# Mutations in a minibinder against a Bacillota SDR family oxidoreductase

The target is an SDR family oxidoreductase from Bacillota.

Target sequence: MKQQRSGKIINVASVAGYVPLFVVQPHYSAGKAAVISLTKTLALELASYGITVNAIAPGYIGTVNWDAYFQKQISDLKKKVPLGRIGTTEDCAKVIEFLATDLSDYLTGQTIKVDGGLLELNPSSASTGSYQV

Starting binder sequence: MRKLREERRRVPGGEERIIFYELTVDGKPTVLVIQFLPGPSTDPLDPYDPDSTVIIRNKPNSDDPAERAFQEELAERVLERLARR

Predicted starting complex, target first:
């Protein structure tokens, strides 16, 4: 990347790096907050090389294997999401594709929430229970 | 699209897994690197391939199988989308 004076770095954070959305392991939220901060510092360090550093912060995302185990929890969780559904890995991959291509050449140090509006459009979402993603 | 290699390295905090892919993205030869890091990376440039075009860096909580499954499925979806371009 440095020799080419170009490149795209995409980090995977979480909305849990901003707020405690569920009670699981404190290390998860702390680790994801560190990714958000490192995205900014790495972006600054690498900008002179024409390298961009961005992140996604996924909200509630289902996987193929986890939907069967969490059907009841999924019903409750989607009510908290302004877009009315749990996200998918495809929802996240589309944003990573945008960040990995020339469409995002003027974006660096940014963290994009991929959460269906969960974090910023529903300020009471943290008050209604404990769930695991 | 072609998987070139997969590497595992001991790093502070556990084991790093690095997967290298060769593909064409928007008509350009691209080396995509997917990293699964056990903790925060403090060195953004080493051990990066100097020819790598895109790096996706995952920091799973190494003890959470749900997080690992999410990040592996995500990496697969990203590969599929970039390979189609």
């Amino acid at each position: 990347m440095k020799q080419q004076r170009s490149g795209k770095i995409i980090n995977v954070a979480s909305v849990a790096g901003y707020v405690p959305l569920f009670v699981v392991q404190p290390h998860y939220s702390a680790g994801k907050a560190a990714v958000i901060s490192l995205t900014k510092t790495l972006a600054l360090e690498l900008a002179s090389y024409g390298i961009t550093v961005n992140a996604i912060a996924p909200g509630y995302i289902g996987t193929v294997n986890w939907d069967a185990y969490f059907q009841k929890q999924i019903s409750d969780l989607k009510k908290k999401v302004p877009l009315g559904r749990i996200g998918t890995t495809e929802d996240c991959a589309k944003v990573i594709e945008f960040l990995a291509t020339d469409l995002s050449d003027y974006l660096t140090g940014q963290t994009i929430k991929v959460d269906g509006g969960l974090l910023e459009l529903n300020p009471s979402s943290a008050s209604t229970g404990s769930y695991q993603v | 699209m072609r998987k070139l290699r997969e590497e595992r390295r001991r790093v502070p905090g556990g084991e790093e897994r690095i997967i290298f892919y060769e593909l064409t993205v928007d008509g350009k030869p691209t080396v995509l690197v997917i990293q699964f890091l056990p903790g925060p990376s403090t060195d953004p440039l080493d051990p990066y391939d100097p020819d790598s075009t895109v790096i996706i860096r995952n920091k799973p909580n190494s003890d959470d199988p749900a997080e690992r499954a999410f990040q592996e499925e995500l990496a697969e979806r990203v590969l599929e989308r970039l390979a189609r371009r």

All structures and binding effects described here are computational predictions, not measurements.

## S52V

Ser52, in a binder loop, barely reaches the target's Met1 and Gln4. Introduced into the starting design, S52V is predicted to loosen binding greatly. Valine makes no stable target contact, and the loop loses its hydrogen bonds to the target's Met1 and Gln4. A branched side chain may disturb the loop's shape.

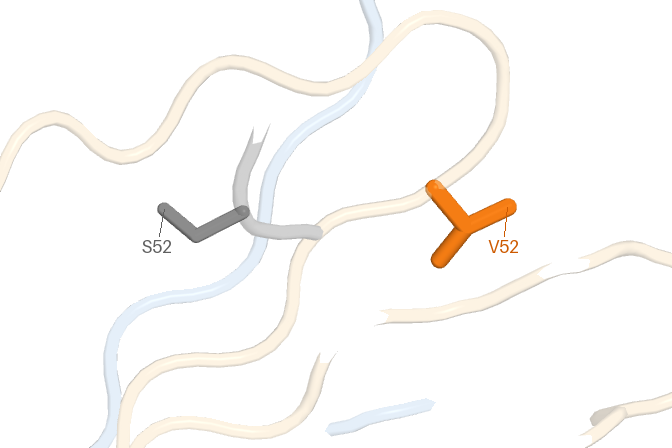
S52V, with the old binder overlaid on the new pose and no target residue near enough to draw; close-ups show old side chains in gray, new ones in orange and target residues in blue. Dashes in these pictures mark polar contacts in a single prediction; only those that persist from model to model count as bonds in the text.

## T53V+E73V+L74Y

The binder's strand residue Thr53 pairs through its backbone with the target's Lys8. In the binder's helix, Glu73 hydrogen-bonds to the target's Val64 and Thr89, and Leu74 rests against Val12, Cys92, Ala93 and Ile96. The prediction is that these mutations sharply weaken binding. No reliable complex emerges. Tyrosine might crowd the leucine's site, but the three effects cannot be separated.

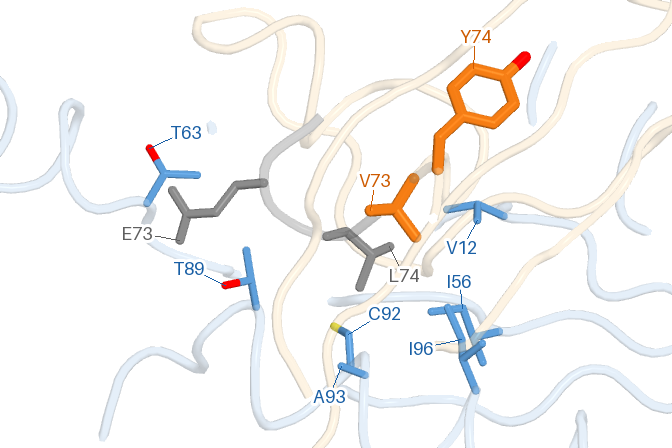
L74Y and E73V overlaid on the earlier pose, near the target's Val12, Thr63, Thr89 and Ile96.

## R81F

Arg81, in the binder's helix, forms salt bridges with the target's Glu90 and Glu97 and lies along Ala93 and Lys94. In predicted binding, R81F makes the candidate far inferior to the starting design. The ring keeps most of the packing, but both salt bridges disappear, as do some distant loop contacts. A bulky nonpolar group probably suits this charged surface poorly.

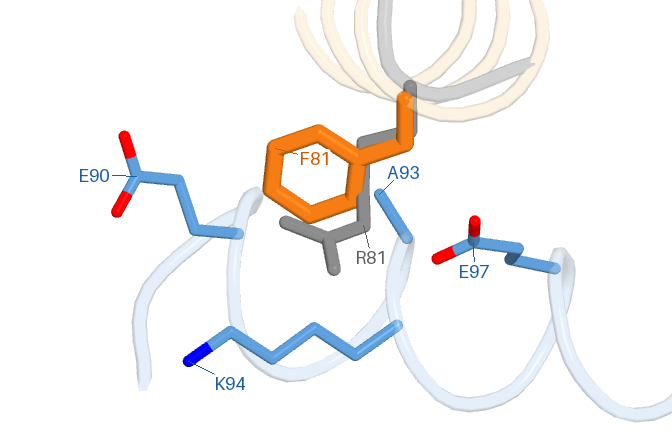
R81F beside the target's Glu90, Ala93, Lys94 and Glu97.

## D26Q

Asp26, in a binder loop, grazes the target's Thr101. Built into the starting design, D26Q loosens predicted binding. Glutamine packs against the target's Thr101 and hydrogen-bonds to Asp102, while contacts with Met1 and Glu97 are lost elsewhere. Those losses may outweigh the local gain.

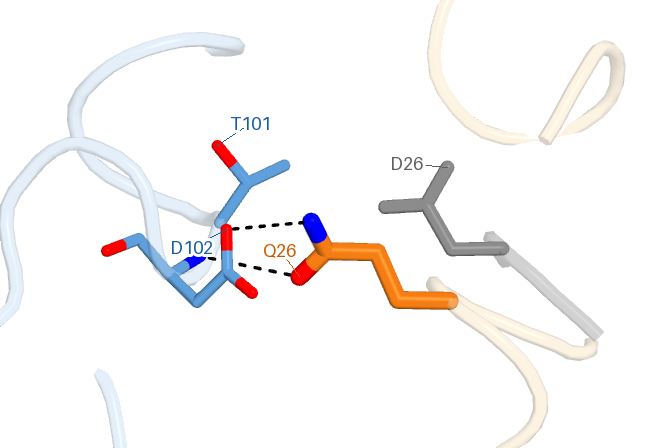
D26Q with the target's Thr101 and Asp102.

## A66Y

Ala66, in the binder's helix, has only a marginal contact with the target's Trp66. The expectation is that A66Y weakens binding considerably. Tyrosine meets the target's Trp66 and Phe70, but the binder loses a contact with Leu46 and a backbone bond to Met1. Accommodating the large ring may unsettle the opposite end of the interface.

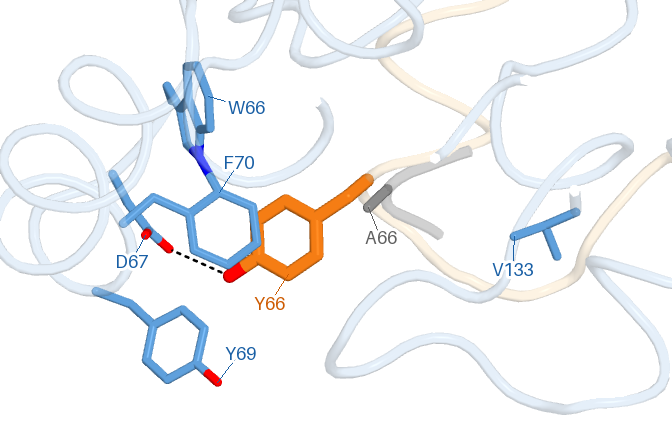
A66Y near the target's Trp66, Tyr69 and Phe70.

## L82K

Leu82, late in the binder's helix, lies against the target's Glu97 and Ala100. For target binding, L82K is predicted to leave the candidate far behind the starting design. The complex cannot be modelled with confidence. Although lysine could in principle pair with the glutamate, the site seems to prefer a compact nonpolar side chain.

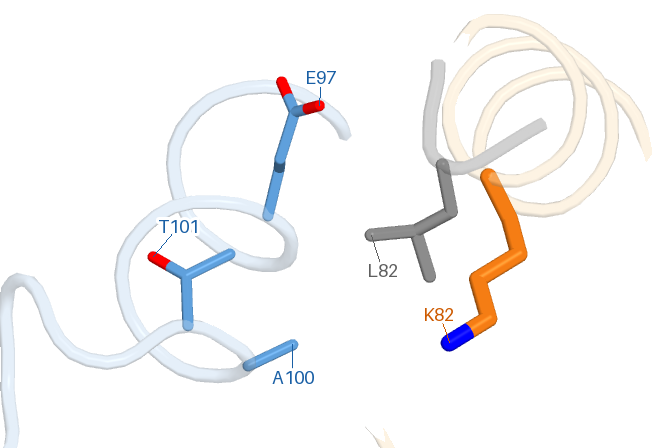
L82K beside the target's Glu97, Ala100 and Thr101.

## D49E

Asp49, in a binder loop, just brushes the target's Met1. Engineered into the starting design, D49E greatly loosens modelled binding. Glutamate reaches the target's Arg5, but the loop's hydrogen bonds to Met1 and Gln4 are lost. Since the charge is unchanged, the shorter aspartate probably matters for loop geometry.

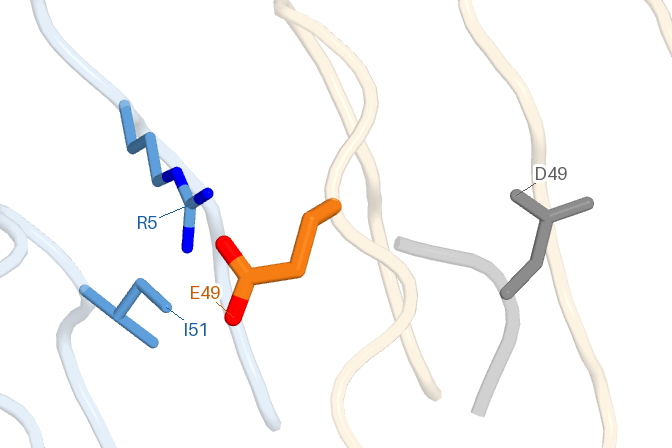
D49E near the target's Arg5 and Ile51, with the old binder overlaid on the new pose.

## D64N

Asp64, in the loop before the binder's interface helix, has no consistent target contact. The prediction is that D64N leaves binding about unchanged. Asparagine likewise stays clear of the target, so the charge appears unimportant here, although the binder's Glu73 loses a hydrogen bond. The starting design is retained.

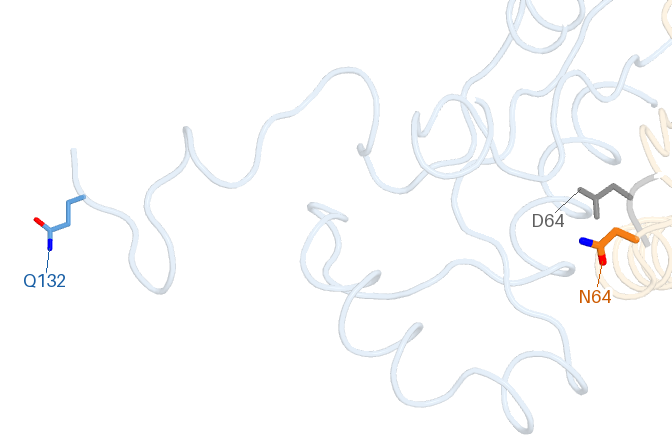
D64N with the target's Gln132.

## R57I

Arg57, in the binder's pairing strand, lies against the target's Ile9 and Asn11 and makes backbone hydrogen bonds with Ile10 and Val12. In predicted binding, R57I makes the candidate superior to the starting design, and it is carried forward.

Isoleucine packs against the target's Ile96, and the pose shifts. The strand pairing slips by one residue, so the binder's Val54, Ile56 and Asn58 now bond to the target's Lys8, Ile10 and Val12. Neighboring side chains in a strand point in opposite directions, so this slip turns position 57 toward a hydrophobic surface. Isoleucine favors strands and is easier to bury than arginine, which probably explains the gain despite some lost loop contacts.

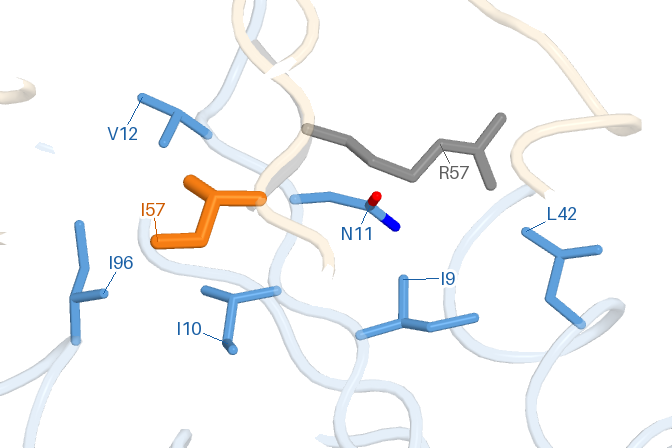
R57I among the target's Ile9, Ile10, Asn11, Val12 and Ile96.

## K28R

Lys28, in another binder strand, makes no lasting target contact. Added to the best design so far, K28R is predicted to preserve binding. Arginine keeps the charge and also remains off the interface, so little change is unsurprising. The mutation is not kept.

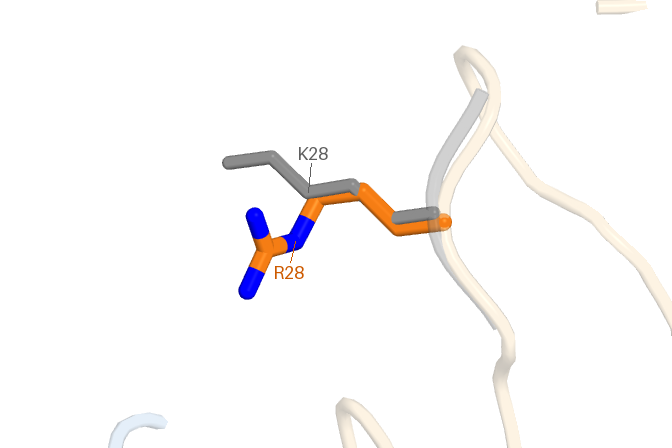
K28R, with no target residue close enough to draw.

## S41Y+V54Y+P60V

The binder's loop residue Ser41 grazes the target's Leu38. In the pairing strand, Val54 bonds through its backbone to the target's Lys8, and Pro60 touches Val12 and Ser14. The expectation is that these mutations leave binding much the same. Both tyrosines reproduce the old contacts, consistent with backbone pairing being the main role of position 54. The binder's Val60 and Glu67 engage the target's Lys32, while its Lys59 leaves Val12. Gains and losses may cancel, and none of the mutations is kept.

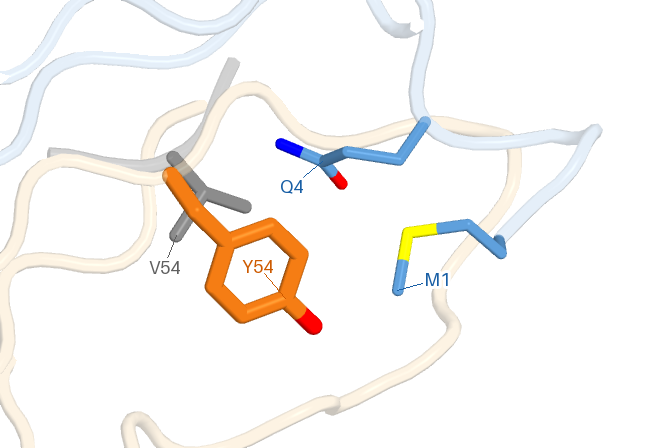
V54Y near the target's Met1 and Gln4.

## N58E+V78M+R81G

The binder's Asn58 pairs with the target's Ile10 and Val12 and hydrogen-bonds to Asn11. In its helix, Val78 covers the target's Ala93 and Ile96, and Arg81 bridges Glu90 and Glu97. In modelled binding, this candidate is far inferior to the best design so far. It yields no dependable pose. Adding charge at the strand junction, enlarging a packed side chain and placing glycine in a helix could each contribute.

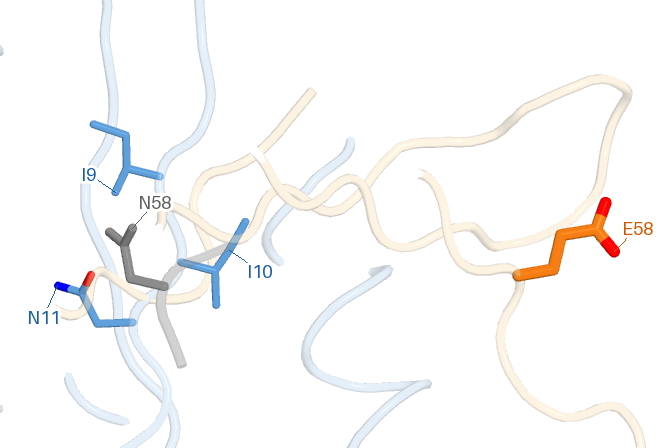
N58E overlaid on the earlier pose, beside the target's Ile9, Ile10 and Asn11.

## I56V+A66I+R81N

The binder's Ile56 pairs with the target's Lys8 and Ile10 and touches Ile9. Ala66 now has no stable contact, and Arg81 holds its salt bridges. Engineered into the best design so far, these mutations preserve predicted binding and are not adopted. Valine keeps the backbone pairing, isoleucine reaches the target's Phe70, and asparagine hydrogen-bonds to Glu90. The salt bridges are thus dispensable in this combination, perhaps because position 81 keeps a polar contact or because another mutation compensates.

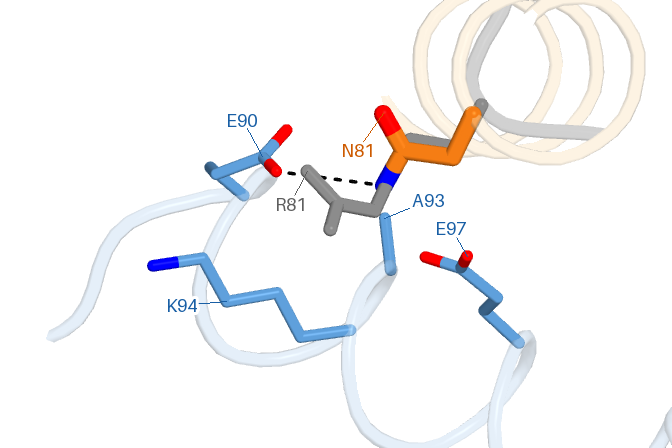
R81N with the target's Glu90, Ala93, Lys94 and Glu97.

## P40Q+P50I+Q71I

The binder's loop residues Pro40 and Pro50 lightly touch the target's Leu38 and Gln4, respectively. Gln71, in the helix, skims the target's Val12, Ala13 and Tyr18. The prediction is that these mutations weaken binding severely. Ile71 packs against the target's Val12, while neither new loop residue holds a contact. Removing two prolines may relax the loop, but the contacts do not identify a cause.

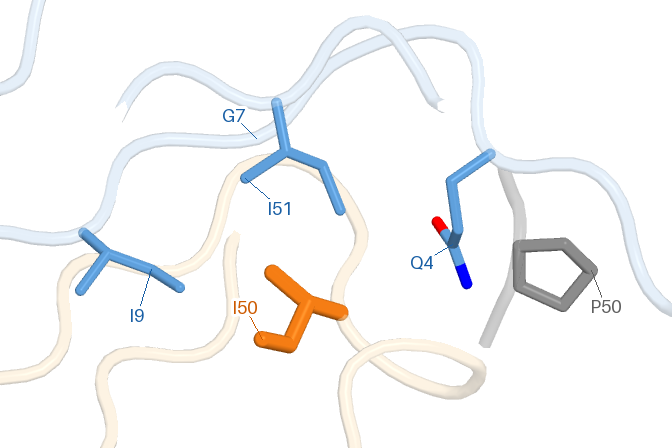
P50I near the target's Gln4, Gly7, Ile9 and Ile51, with the old binder overlaid on the new pose.

## T42I

Thr42, in a binder loop, has no persistent target contact. In predicted binding, T42I puts the candidate on par with the best design so far. Isoleucine reaches the target's Ile9 and Leu42, but this extra hydrophobic packing apparently adds little. The mutation is not kept.

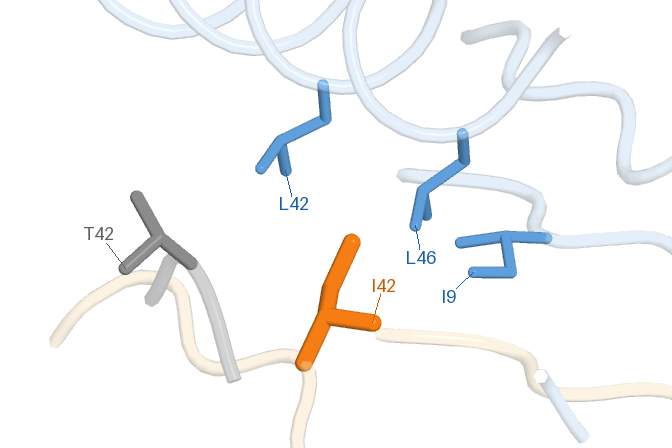
T42I by the target's Ile9, Leu42 and Leu46, with the old binder overlaid on the new pose.

## P50T+P60Y+L74D

The binder's Pro50 grazes the target's Gln4, Pro60 touches Val12 and Ser14, and Leu74 covers Cys92, Ala93 and Ile96. Introduced together, these mutations are predicted to maintain binding, and they are not adopted. Thr50 hydrogen-bonds to the target's Gln4, Tyr60 engages Asn11, Lys32 and Val35, and Asp74 contacts Thr89 and the Ala93 backbone. Aspartate is an unlikely match for a hydrophobic patch, so the other new contacts may be masking a cost.

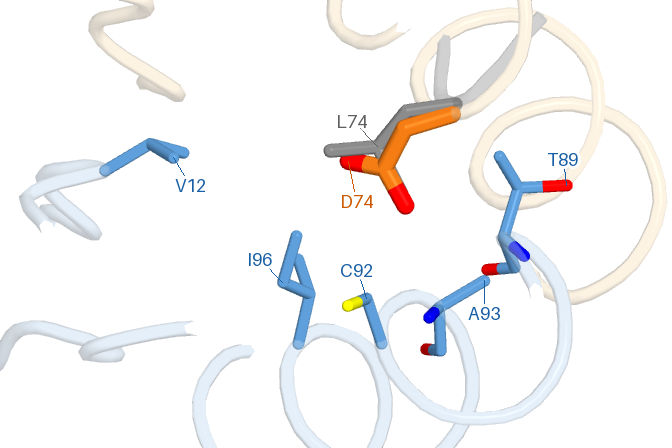
L74D among the target's Val12, Thr89, Cys92, Ala93 and Ile96.

## L82Y

The binder's Leu82 now rests against the target's Glu97. The expectation is that L82Y weakens binding substantially. Tyrosine hardly reaches the target's Ala100, and the binder's nearby Arg85 loses its packing against Glu97 and Thr101. As with lysine, a longer, more polar side chain seems to fit less well than leucine.

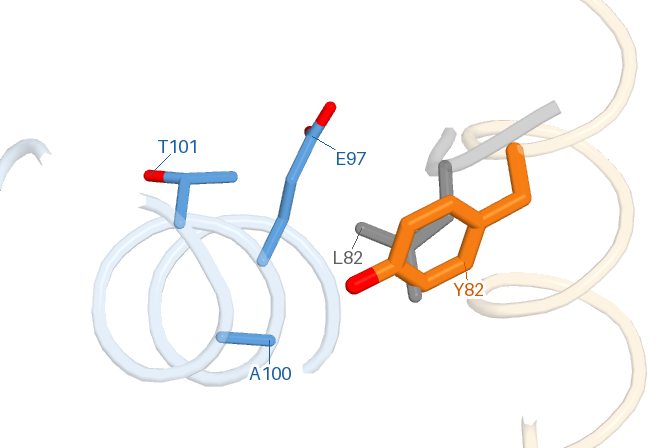
L82Y beside the target's Glu97, Ala100 and Thr101.

## K59F+Q71F+E73A

Lys59, in the binder's pairing strand, touches the target's Val12. In the helix, Gln71 skims the target's Val12, Ala13 and Tyr18, while Glu73 packs against Thr63 and hydrogen-bonds to Val64 and Thr89. In predicted binding, this candidate is superior to the best design so far, and all three mutations are carried forward.

Both phenylalanines pack against the target's Val12, and Phe71 extends to Ser14 and Val15. Ala73 gives up the hydrogen bonds, while the binder's Ile57 gains contact with the target's Ile10. Fuller burial of the nonpolar surface around Val12 plausibly drives the gain, although no single mutation can be credited.

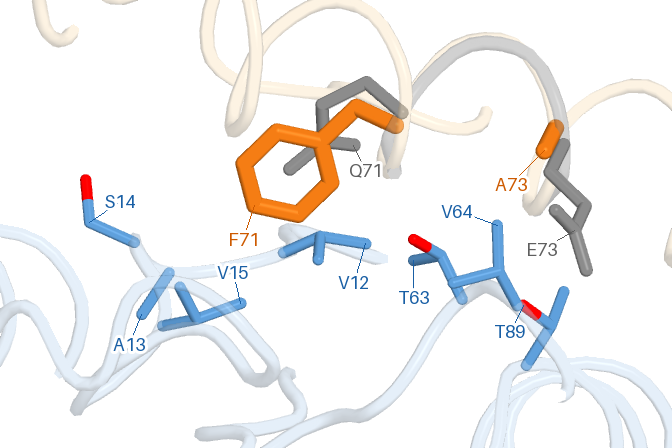
Q71F and E73A with the target's Val12, Ser14, Val15, Thr63 and Thr89.

## Y48S

Tyr48, in a binder loop, lies against the target's Gln3 and Gln4. Engineered into the best design so far, Y48S preserves predicted binding. Serine makes no stable contact, and the binder's Asp46 trades its bonds to the target's Met1 and Lys2 for a salt bridge with Arg5. This exchange may offset the missing ring. The mutation is not kept.

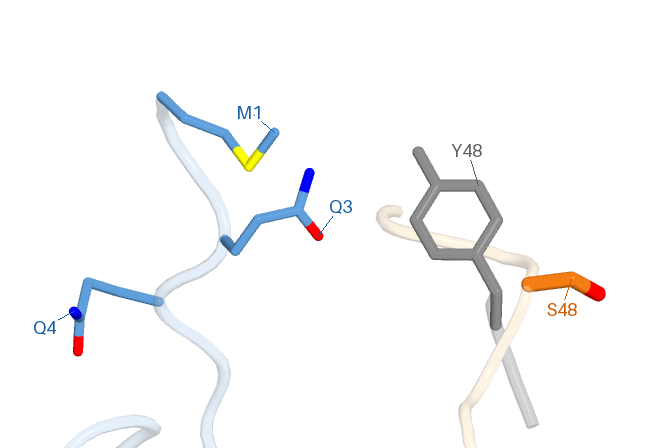
Y48S near the target's Met1, Gln3 and Gln4.

## Final design and the target's preferences

The best design overall carries R57I+K59F+Q71F+E73A. Its interface is modelled with confidence, and its predicted binding is far better than that of the starting design.

Final binder sequence: MRKLREERRRVPGGEERIIFYELTVDGKPTVLVIQFLPGPSTDPLDPYDPDSTVIIINFPNSDDPAERAFFEALAERVLERLARR

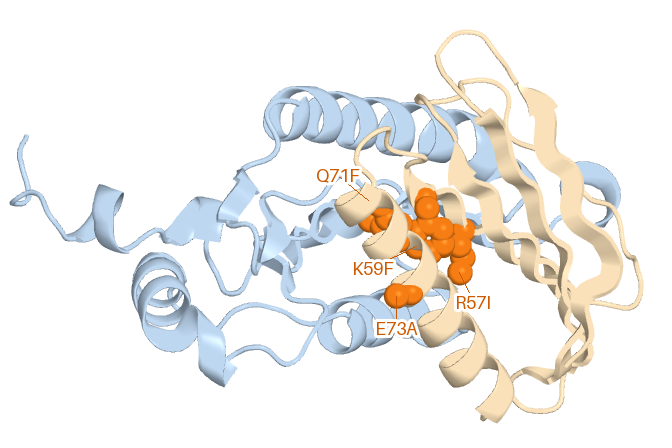
The final complex, with the target in pale blue, the binder in pale orange and side chains that differ from the start as orange spheres.

The predictions favor a binder strand that pairs through positions 54, 56 and 58 with the target's Lys8, Ile10 and Val12. Beside it, they favor a branched hydrophobic residue at binder position 57, facing the target's Ile10 and Ile96. Phenylalanines at 59 and 71 cover the region around the target's Val12, though their benefit appears only in combination with Ala73.

Along the binder's helix, the favored design places nonpolar Phe70, Leu74 and Val78 over the target's surface from Thr89 to Ile96. Position 81 appears to suit a polar side chain, with arginine reaching both Glu90 and Glu97 of the target, and position 82 favors leucine.

The predictions argue against phenylalanine at binder position 81, lysine or tyrosine at 82, tyrosine at 66 and glutamine at 26. They also disfavor replacing Asp49 with glutamate or Ser52 with valine in the loop that meets the target's N-terminus. Extra contacts at the rim do not by themselves improve predicted binding, and the favored changes lie mainly where the paired strands meet the hydrophobic patch.